A lone tyrosine, the only aromatic residue of the site, stood on a strand beside a run of leucines in the S1 motif domain of the Arabidopsis thaliana rRNA biogenesis protein RRP5. This domain was the target, and the binder was a nanobody (VHH).

Target sequence: GDIFDEAKVVRIDKSGLLLELPSKPTPTPAYVSTYDAAGDEVTKLEKKFKEGNHIRVRVLGLKQMEGLAVGTLK

Starting nanobody: EVQLVESGGGLVQPGGSLTLSCAASGFTFSTNIMAWYRQAPGKKRELVAGVDGGGLAIYMDSVKGRFTISRDNAKNSVYLQMNSLRAEDTAVYYCAAIDVRNPDLDYWGQGTLVTVSS

Co-folded model of the target and the binder:
């Protein structure tokens, strides 16, 4: 799993976070579930994260090569 | 056994519309990311749109505003509404399910052909 130090938070939802990884020529979307972001499935993510912030994410598996990464903040 | 079955592909003129459907079985549908990918002749397969169990959707830039992904968790189905179709949208479209807990495990349908031609 690759680590990206500056993934941009694009959307915060009940089920997870949508991030953009700083790739070229266009950013790669990345999804982090609430469990992988907060360690539980009940935490309100908008209390911990803000759109536009940059955070560190570890990409799980190889899905970033197929245009959608899945990651964890753990 | 996991099955993903796409339907709705066909021949359409530029500017036209199609709705693709994908019926899923054999896994816990509501906890997977559902996605549409496409592969044009001679090109790599690329993500078109995805949606998580809670309805969070993403789109590739070239289809934003023209395509809408949706899912019906009660019917284990995912849809792609494609409007304002262009020749560049010609491809085989694949339904995929991505397990958030084990994202190297994914499931793919056999694909449905969309041809956009005058």
């Amino acid at each position: 799993g690759d680590i990206f130090d500056e993934a941009k938070v694009v959307r915060i939802d009940k089920s997870g976070l949508l991030l953009e990884l700083p790739s070229k020529p266009t950013p790669t979307p990345a999804y982090v579930s609430t469990y992988d972001a907060a360690g539980d499935e009940v935490t309100k993510l908008e209390k911990k994260f803000k759109e536009g912030n940059h955070i560190r994410v570890r990409v799980l598996g190889l899905k970033q090569m197929e245009g959608l990464a899945v990651g964890t903040l753990k | 056994e996991v099955q993903l079955v796409e339907s709705g592909g066909g021949l359409v003129q530029p500017g036209g519309s199609l709705t693709l459907s994908c019926a899923a079985s054999g896994f816990t549908f509501s906890t997977n990311i559902m996605a549409w990918y496409r592969q044009a002749p001679g090109k790599k397969r690329e993500l078109v749109a995805g949606v998580d169990g809670g309805g969070l959707a993403i789109y590739m830039d070239s289809v934003k505003g023209r395509f809408t992904i949706s899912r019906d968790n009660a019917k284990n189905s995912v849809y792609l509404q494609m409007n304002s179709l262009r020749a560049e949208d010609t491809a085989v479209y694949y339904c995929a399910a991505i397990d958030v807990r084990n994202p190297d495990l994914d499931y793919w349908g056999q694909g449905t052909l969309v041809t956009v031609s005058s």

All structures and outcomes here came from prediction, and no affinity was measured. Residues are numbered sequentially along each chain, without an antibody numbering scheme.

In the starting model that tyrosine, target Tyr31, was met by Ile33 of the binder's CDR1 and by Asp52 and Leu56 of CDR2. CDR3 lay along target Leu60 to Lys63, while framework residues Tyr37 and Leu47 reached target Glu66 and Leu68, respectively. Each variant was made from the incumbent, the best nanobody up to that point, and compared with it.

## Variant 1: p.Gly54Leu + p.Asp104Trp

Gly54 in CDR2 only grazed target Ser15, while Asp104 in CDR3 lay against target Gly61 and hydrogen-bonded to the backbone of Leu62. Predicted affinity was far lower with the two substitutions. The variant could not be placed confidently on the target, so the lost hydrogen bond and the added bulk both remained possible causes.

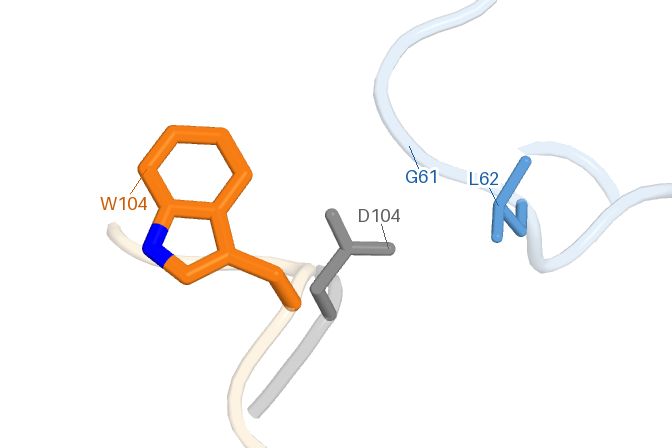
Binder p.Asp104Trp laid onto the incumbent's pose, with the old side chain in gray, the new one in orange, and target Gly61 and Leu62 in blue. These views use one predicted model apiece and draw its polar contacts as dashes; a bond that most other predictions lack is treated as absent in the text.

## Variant 2: p.Ile58Val

Ile58 in CDR2 rested on target Leu18 and Pro29. Computed binding went up with valine, and this variant became the incumbent. Val58 kept those contacts and added target Tyr31, although binder Leu56 stopped packing against that ring. Trimming the branched side chain may have let CDR2 settle differently on this nonpolar patch.

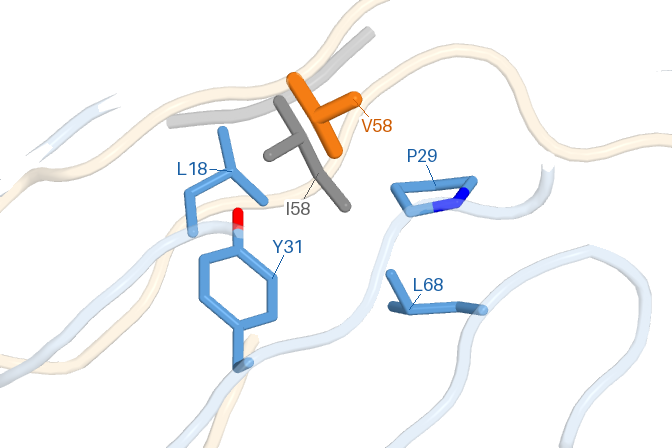
Binder p.Ile58Val among target Leu18, Pro29, Tyr31 and Leu68.

## Variant 3: p.Val58Tyr + p.Pro103Val

Val58 touched target Leu18, Pro29 and Tyr31, and Pro103 in CDR3 sat against target Leu60 and Val70. The pair was predicted to destabilize the complex severely, and no reliable pose emerged. Tyrosine may have been too large for the patch, or CDR3 may have depended on proline's rigid backbone.

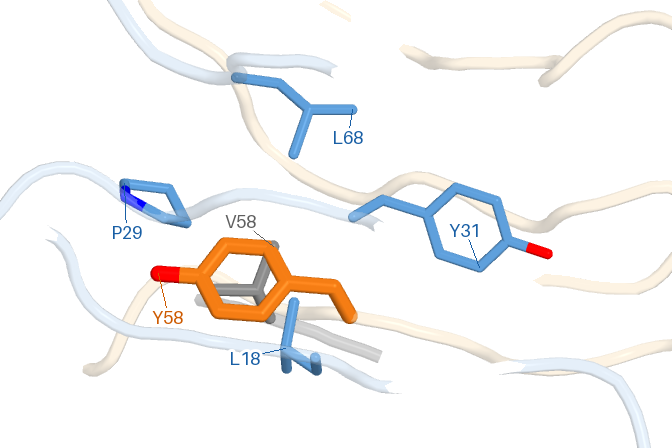
Binder p.Val58Tyr beside target Leu18, Pro29, Tyr31 and Leu68.

## Variant 4: p.Ile98Phe + p.Pro103Val

Both substitutions fell in CDR3, where Ile98 contacted target Met65 and Leu68, and Pro103 contacted target Leu60 and Val70. Computed binding went down steeply, leaving no dependable model of the contacts. Sharing p.Pro103Val with the previous variant cast suspicion on the loss of proline, though a phenyl ring at 98 could also have crowded the interface.

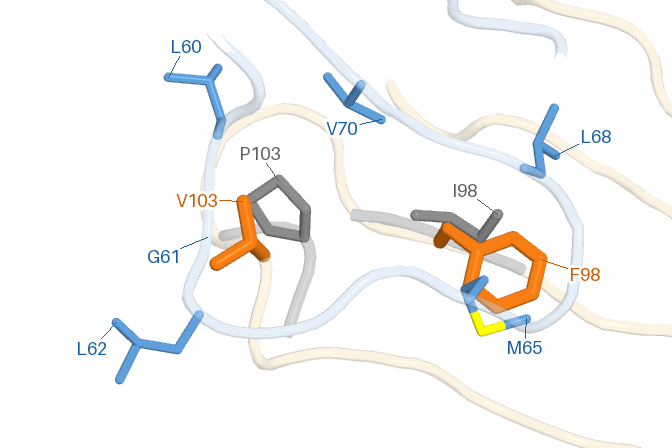
Binder p.Ile98Phe + p.Pro103Val overlaid on the incumbent's pose, near target Leu60, Leu62, Met65, Leu68 and Val70.

## Variant 5: p.Val58Met + p.Ile98Ala

Val58 lay on target Leu18, Pro29 and Tyr31, and Ile98 on target Met65 and Leu68. Together the substitutions were predicted to stabilize the complex, and both were carried forward.

Met58 kept valine's partners, while Ala98 touched target Leu62 and Met65. Elsewhere in the binder, Tyr37 gained a hydrogen bond to the backbone of target Met65, Asp52 regained one to target Ser15, and Leu56 again packed against target Tyr31. In exchange, the Gly54 backbone lost its hydrogen bond to target Ser15, Asp104 lost its bond to target Leu62, and Pro103 left target Val70. A flexible chain at 58 and a small one at 98 may have let the nanobody reseat itself, but neither could be credited alone.

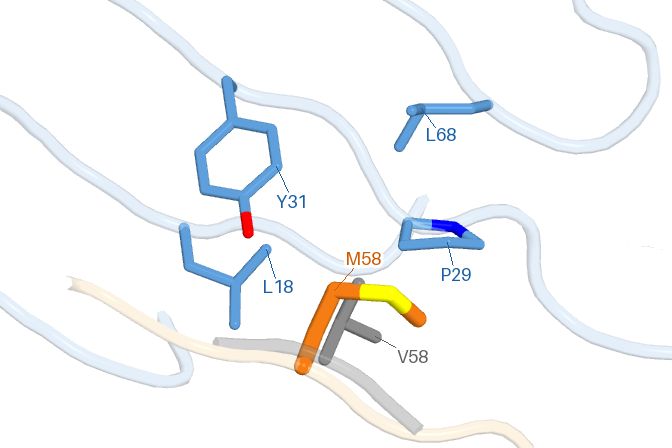
Binder p.Val58Met with target Leu18, Pro29, Tyr31 and Leu68.

## Variant 6: p.Leu56Trp + p.Asp106Leu

Leu56 nestled among target Arg11, Asp13, Leu18 and Tyr31, with its backbone hydrogen-bonded to the tyrosine. Asp106 in CDR3 touched target Gln64 and Met65. The combination was predicted to be very harmful and gave no trustworthy binding geometry. An indole ring plausibly overfilled the space around 56, although the leucine at 106 may have contributed.

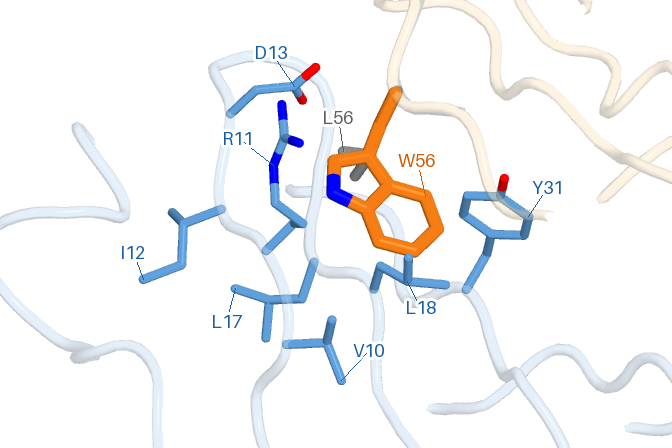
Binder p.Leu56Trp superimposed on the incumbent's pose, among target Arg11, Asp13, Leu18 and Tyr31.

## Variant 7: p.Gly50Asp + p.Pro103Asp

The backbone of Gly50 in CDR2 hydrogen-bonded to target Tyr31, and Pro103 leaned on target Leu60. With aspartate at both positions, predicted affinity was much lower and the pose became uncertain. Either carboxylate could have been costly, since a charge pressed against a largely nonpolar surface sheds water with little compensation.

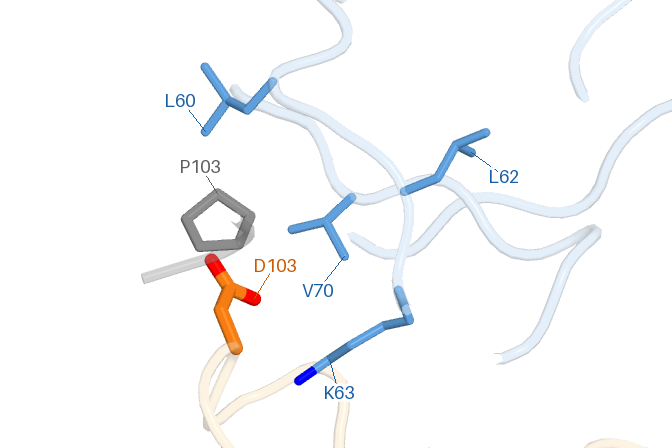
Binder p.Pro103Asp near target Leu60, Leu62, Lys63 and Val70.

## Variant 8: p.Asn32Tyr + p.Met58Val

Asn32 in CDR1 had no lasting contact with the target, whereas Met58 covered target Leu18, Pro29 and Tyr31. Computed binding dropped sharply. Tyr32 found no steady partner, binder Val58 and Leu56 both lost their packing against target Tyr31, and Asp106 left target Gln64. Poorer coverage of Tyr31 was a plausible cause. However, valine had served at 58 before, alongside Asn32 and Ile98, so the new tyrosine or the changed background may also have mattered.

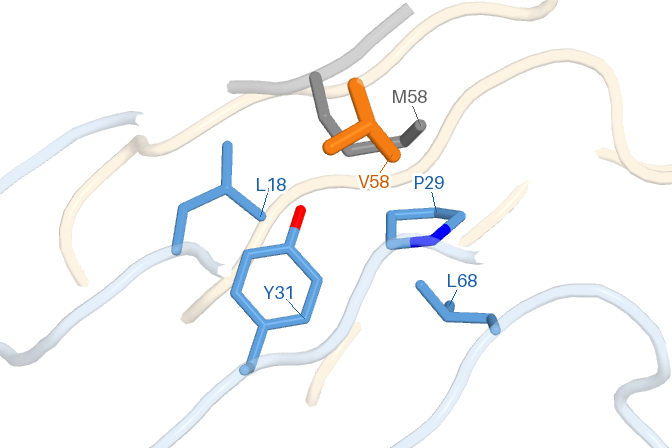
Binder p.Met58Val facing target Leu18, Pro29, Tyr31 and Leu68.

## Variant 9: p.Gly54Lys

Gly54 made only glancing contact with target Asp13 and Ser15. Lysine here was predicted to be harmful. It packed against Ser15 but formed no salt bridge with Asp13, and the added contact did not explain the decline. The CDR2 turn may have preferred a backbone shape that glycine adopts most easily.

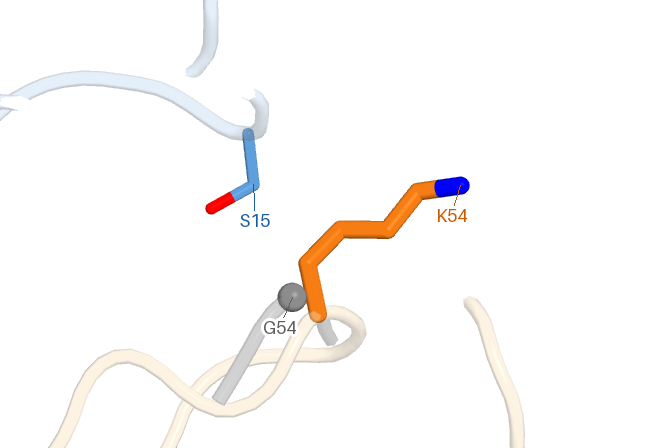
Binder p.Gly54Lys next to target Ser15.

## Variant 10: p.Ile33Leu + p.Gly54Tyr

Ile33 rested against target Tyr31, and Gly54 brushed target Asp13 and Ser15. Predicted affinity was lower than the incumbent's. Leu33 nevertheless kept Tyr31 and reached target Leu68, while Tyr54 lay on Ser15. Extra contacts again brought no benefit, perhaps because replacing glycine strained the turn, though a cost from Leu33 could not be excluded.

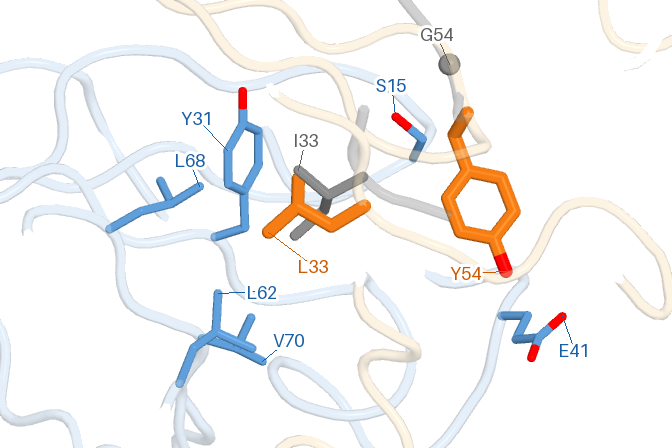
Binder p.Ile33Leu + p.Gly54Tyr with target residues including Ser15, Tyr31 and Leu68.

## Variant 11: p.Asp52Leu + p.Gly54Asp

Asp52 hydrogen-bonded to target Ser15 and touched Tyr31, but sat close to the like charge of target Asp13. Gly54 skimmed Asp13 and Ser15. The substitutions were predicted to destabilize the complex greatly, and no convincing pose was found. Leucine could not supply the side-chain hydrogen bond, and aspartate at 54 may have simply moved the repulsion along the loop.

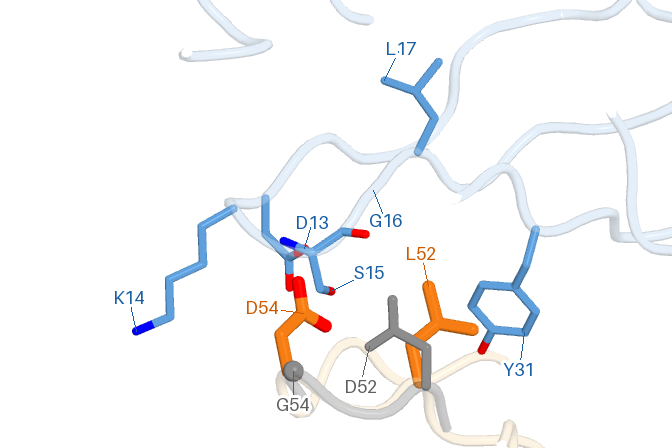
Binder p.Asp52Leu + p.Gly54Asp laid onto the incumbent's pose, by target Asp13, Ser15 and Tyr31.

## Variant 12: p.Pro103Leu

Pro103 made nonpolar contact with target Leu60. This single substitution sent computed binding far down, with no reliable placement of the nanobody. Since leucine is also hydrophobic, proline's compact shape or its restraint of the CDR3 backbone was probably what counted. That reading also fitted the earlier variants carrying valine or aspartate here.

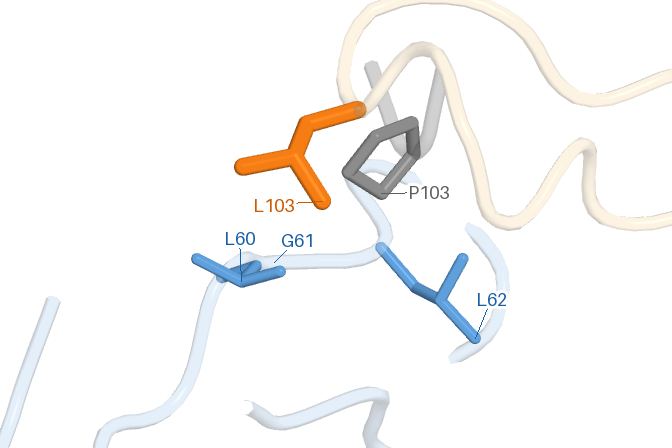
Binder p.Pro103Leu overlaid on the incumbent's pose, beside target Leu60, Gly61 and Leu62.

## Variant 13: p.Ile33Thr + p.Gly54His

Ile33 bordered the ring of target Tyr31, and Gly54 lay just within reach of target Asp13 and Ser15. The pair was predicted to be strongly harmful, and its contacts could not be modelled with confidence. The smaller, polar threonine may have covered the ring poorly, adding to the likely cost of replacing glycine.

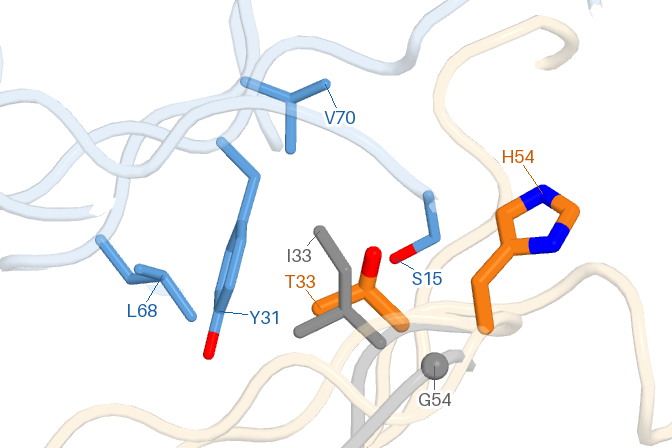
Binder p.Ile33Thr + p.Gly54His with target Ser15, Tyr31, Leu68 and Val70.

## Variant 14: p.Met58Leu

Met58 spanned target Leu18, Pro29 and Tyr31. Leucine was predicted to be harmless, leaving computed binding about level, and the incumbent kept its methionine. Leu58 reached the same target residues, which suggested that the patch needed a suitably sized nonpolar chain and had no special need for sulfur.

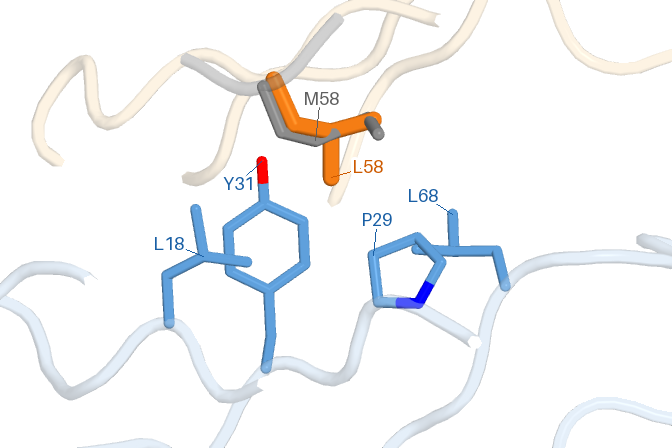
Binder p.Met58Leu among target Leu18, Pro29, Tyr31 and Leu68.

## Variant 15: p.Leu56Tyr + p.Asp104Trp

Leu56 was surrounded by target Arg11, Asp13, Leu18 and Tyr31, while Asp104 by now only grazed target Leu60 and Lys63. Predicted affinity was far lower, and the variant had no well-defined pose. As with tryptophan at 56, an aromatic ring may have fitted poorly in leucine's place. Yet p.Asp104Trp had also been part of variant 1, so the cause stayed ambiguous.

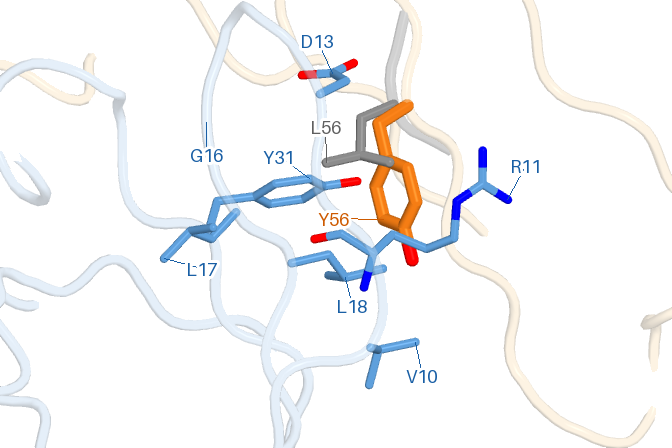
Binder p.Leu56Tyr superimposed on the incumbent's pose, near target Arg11, Asp13, Leu18 and Tyr31.

## Variant 16: p.Asp52Arg

Asp52 hydrogen-bonded to target Ser15 and lay against Tyr31, close to the negative charge of target Asp13. Reversing its charge was predicted to destabilize the complex severely. No credible pose remained in which to look for a salt bridge. Arginine was probably too long for a spot that suited a short hydrogen-bond acceptor, whatever its attraction to Asp13.

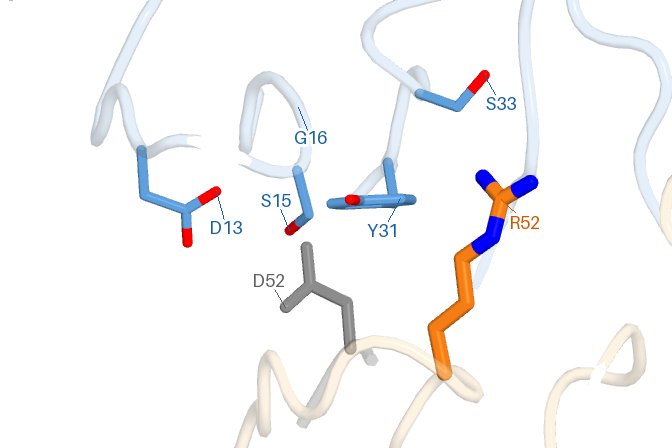
Binder p.Asp52Arg with target Asp13, Ser15, Gly16, Tyr31 and Ser33.

## Variant 17: p.Asn32Ala + p.Asp106Ser

Asn32 had no steady partner on the target, and Asp106 rested on target Gln64 and Met65. Computed binding went up, and both substitutions passed into the incumbent. Ala32 still made no lasting contact, and Ser106 kept only Met65. Binder Asp52 was no longer close to target Asp13, and binder Val100 lost contact with target Val70. Eased charge repulsion may have helped, but the contacts offered no direct explanation and the two effects were not separated.

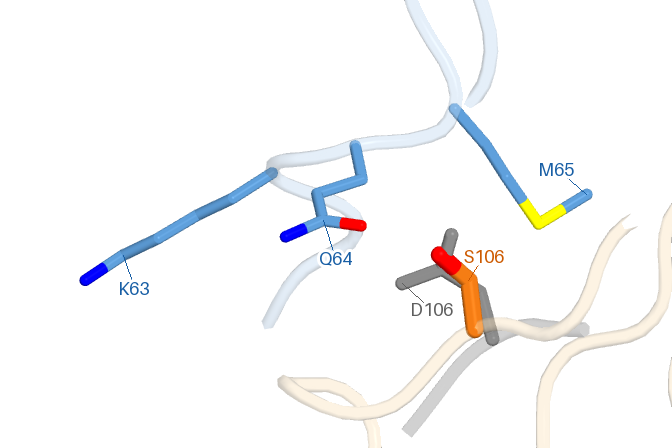
Binder p.Asp106Ser beside target Lys63, Gln64 and Met65.

## Variant 18: p.Leu56Glu + p.Ala57Ile

Leu56 now contacted target Leu17 as well as Arg11, Asp13, Leu18 and Tyr31, while its CDR2 neighbour Ala57 lightly brushed Leu18 and Tyr31. The substitutions were predicted to be very harmful, and the binding geometry was unresolved. Glutamate would have put a charge beside the target's leucines and Asp13, which may have outweighed any pull from Arg11. Isoleucine at 57 could also have crowded the surface.

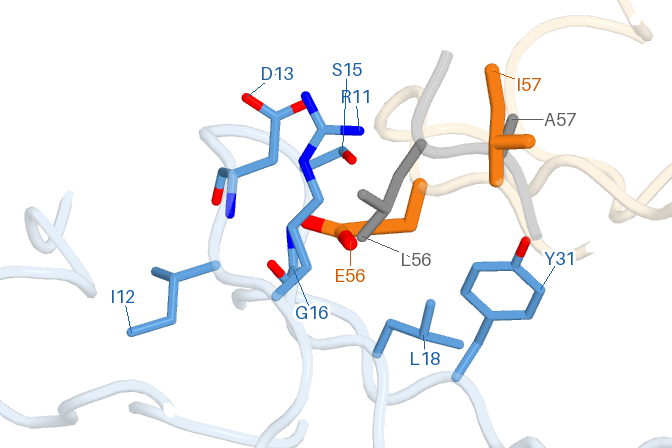
Binder p.Leu56Glu + p.Ala57Ile laid onto the incumbent's pose, among target Arg11, Asp13, Leu18 and Tyr31.

## Variant 19: p.Ile33Leu + p.Gly54Asp

Ile33 lay on target Tyr31, and Gly54 scarcely met target Asp13 and Ser15. Predicted affinity was much lower, with no dependable pose. Leu33 had been compatible with a defined complex in variant 10, whereas neither variant carrying Asp54 produced one. Repulsion from target Asp13, on top of the loss of glycine, was therefore the likelier cause, though it was never tested alone.

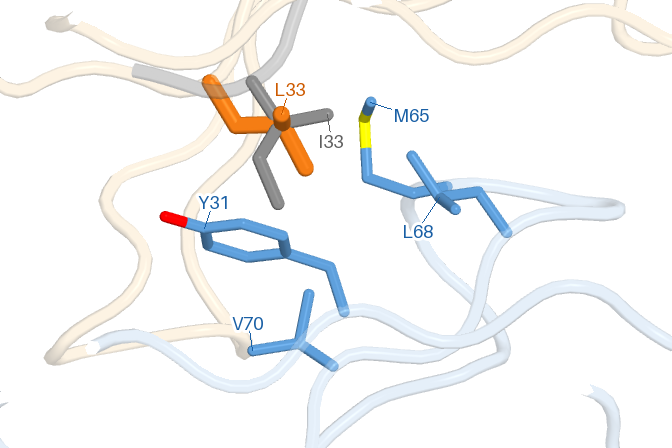
Binder p.Ile33Leu near target Tyr31, Met65, Leu68 and Val70.

## The final design and what the predictions favored

The best design was variant 17, which differed from the start by p.Asn32Ala + p.Ile58Met + p.Ile98Ala + p.Asp106Ser. Its predicted affinity was far higher than the starting nanobody's, and its interface was modelled with moderate confidence.

Final nanobody: EVQLVESGGGLVQPGGSLTLSCAASGFTFSTAIMAWYRQAPGKKRELVAGVDGGGLAMYMDSVKGRFTISRDNAKNSVYLQMNSLRAEDTAVYYCAAADVRNPDLSYWGQGTLVTVSS

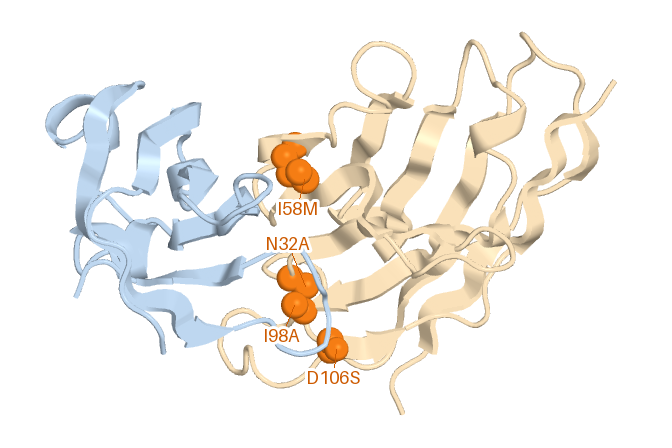
The whole final complex, with the target in pale blue, the binder in pale orange, and the side chains that differ from the start as orange spheres.

The predictions favored a binder that enclosed target Tyr31 and covered the nonpolar surface next to it with medium-sized aliphatic side chains. On the binder, Ile33 lay against the ring, Leu56 reached from it to target Arg11, Asp13, Leu17 and Leu18, and methionine or leucine at 58 bridged it to target Leu18 and Pro29. The backbones of binder Gly50 and Leu56 hydrogen-bonded to the tyrosine. A short acceptor, Asp52, suited the binder position facing target Ser15, and glycine at 54 fared better than every variant that replaced it.

The other half of the interface centred on target Met65, surrounded by binder Tyr37, Ala96, Ala98, Ser106 and Trp108. Small residues at 98 and 106 were favored there, as was alanine at 32 outside the interface, although each arrived with a second substitution. Binder Tyr37 hydrogen-bonded to the backbone of target Met65 and Glu66, Leu47 covered target Leu68, and proline was the preferred residue at 103, against target Leu60.

The clearest things to avoid, each predicted to be harmful on its own, were arginine at binder position 52, lysine at 54 and leucine at 103. Paired substitutions argued more tentatively against aromatic rings at 56, 58, 98 and 104, and against new negative charges at 50, 54, 56 and 103. Overall, the models favored compact nonpolar packing and preserved loop glycines and proline over added bulk or charge.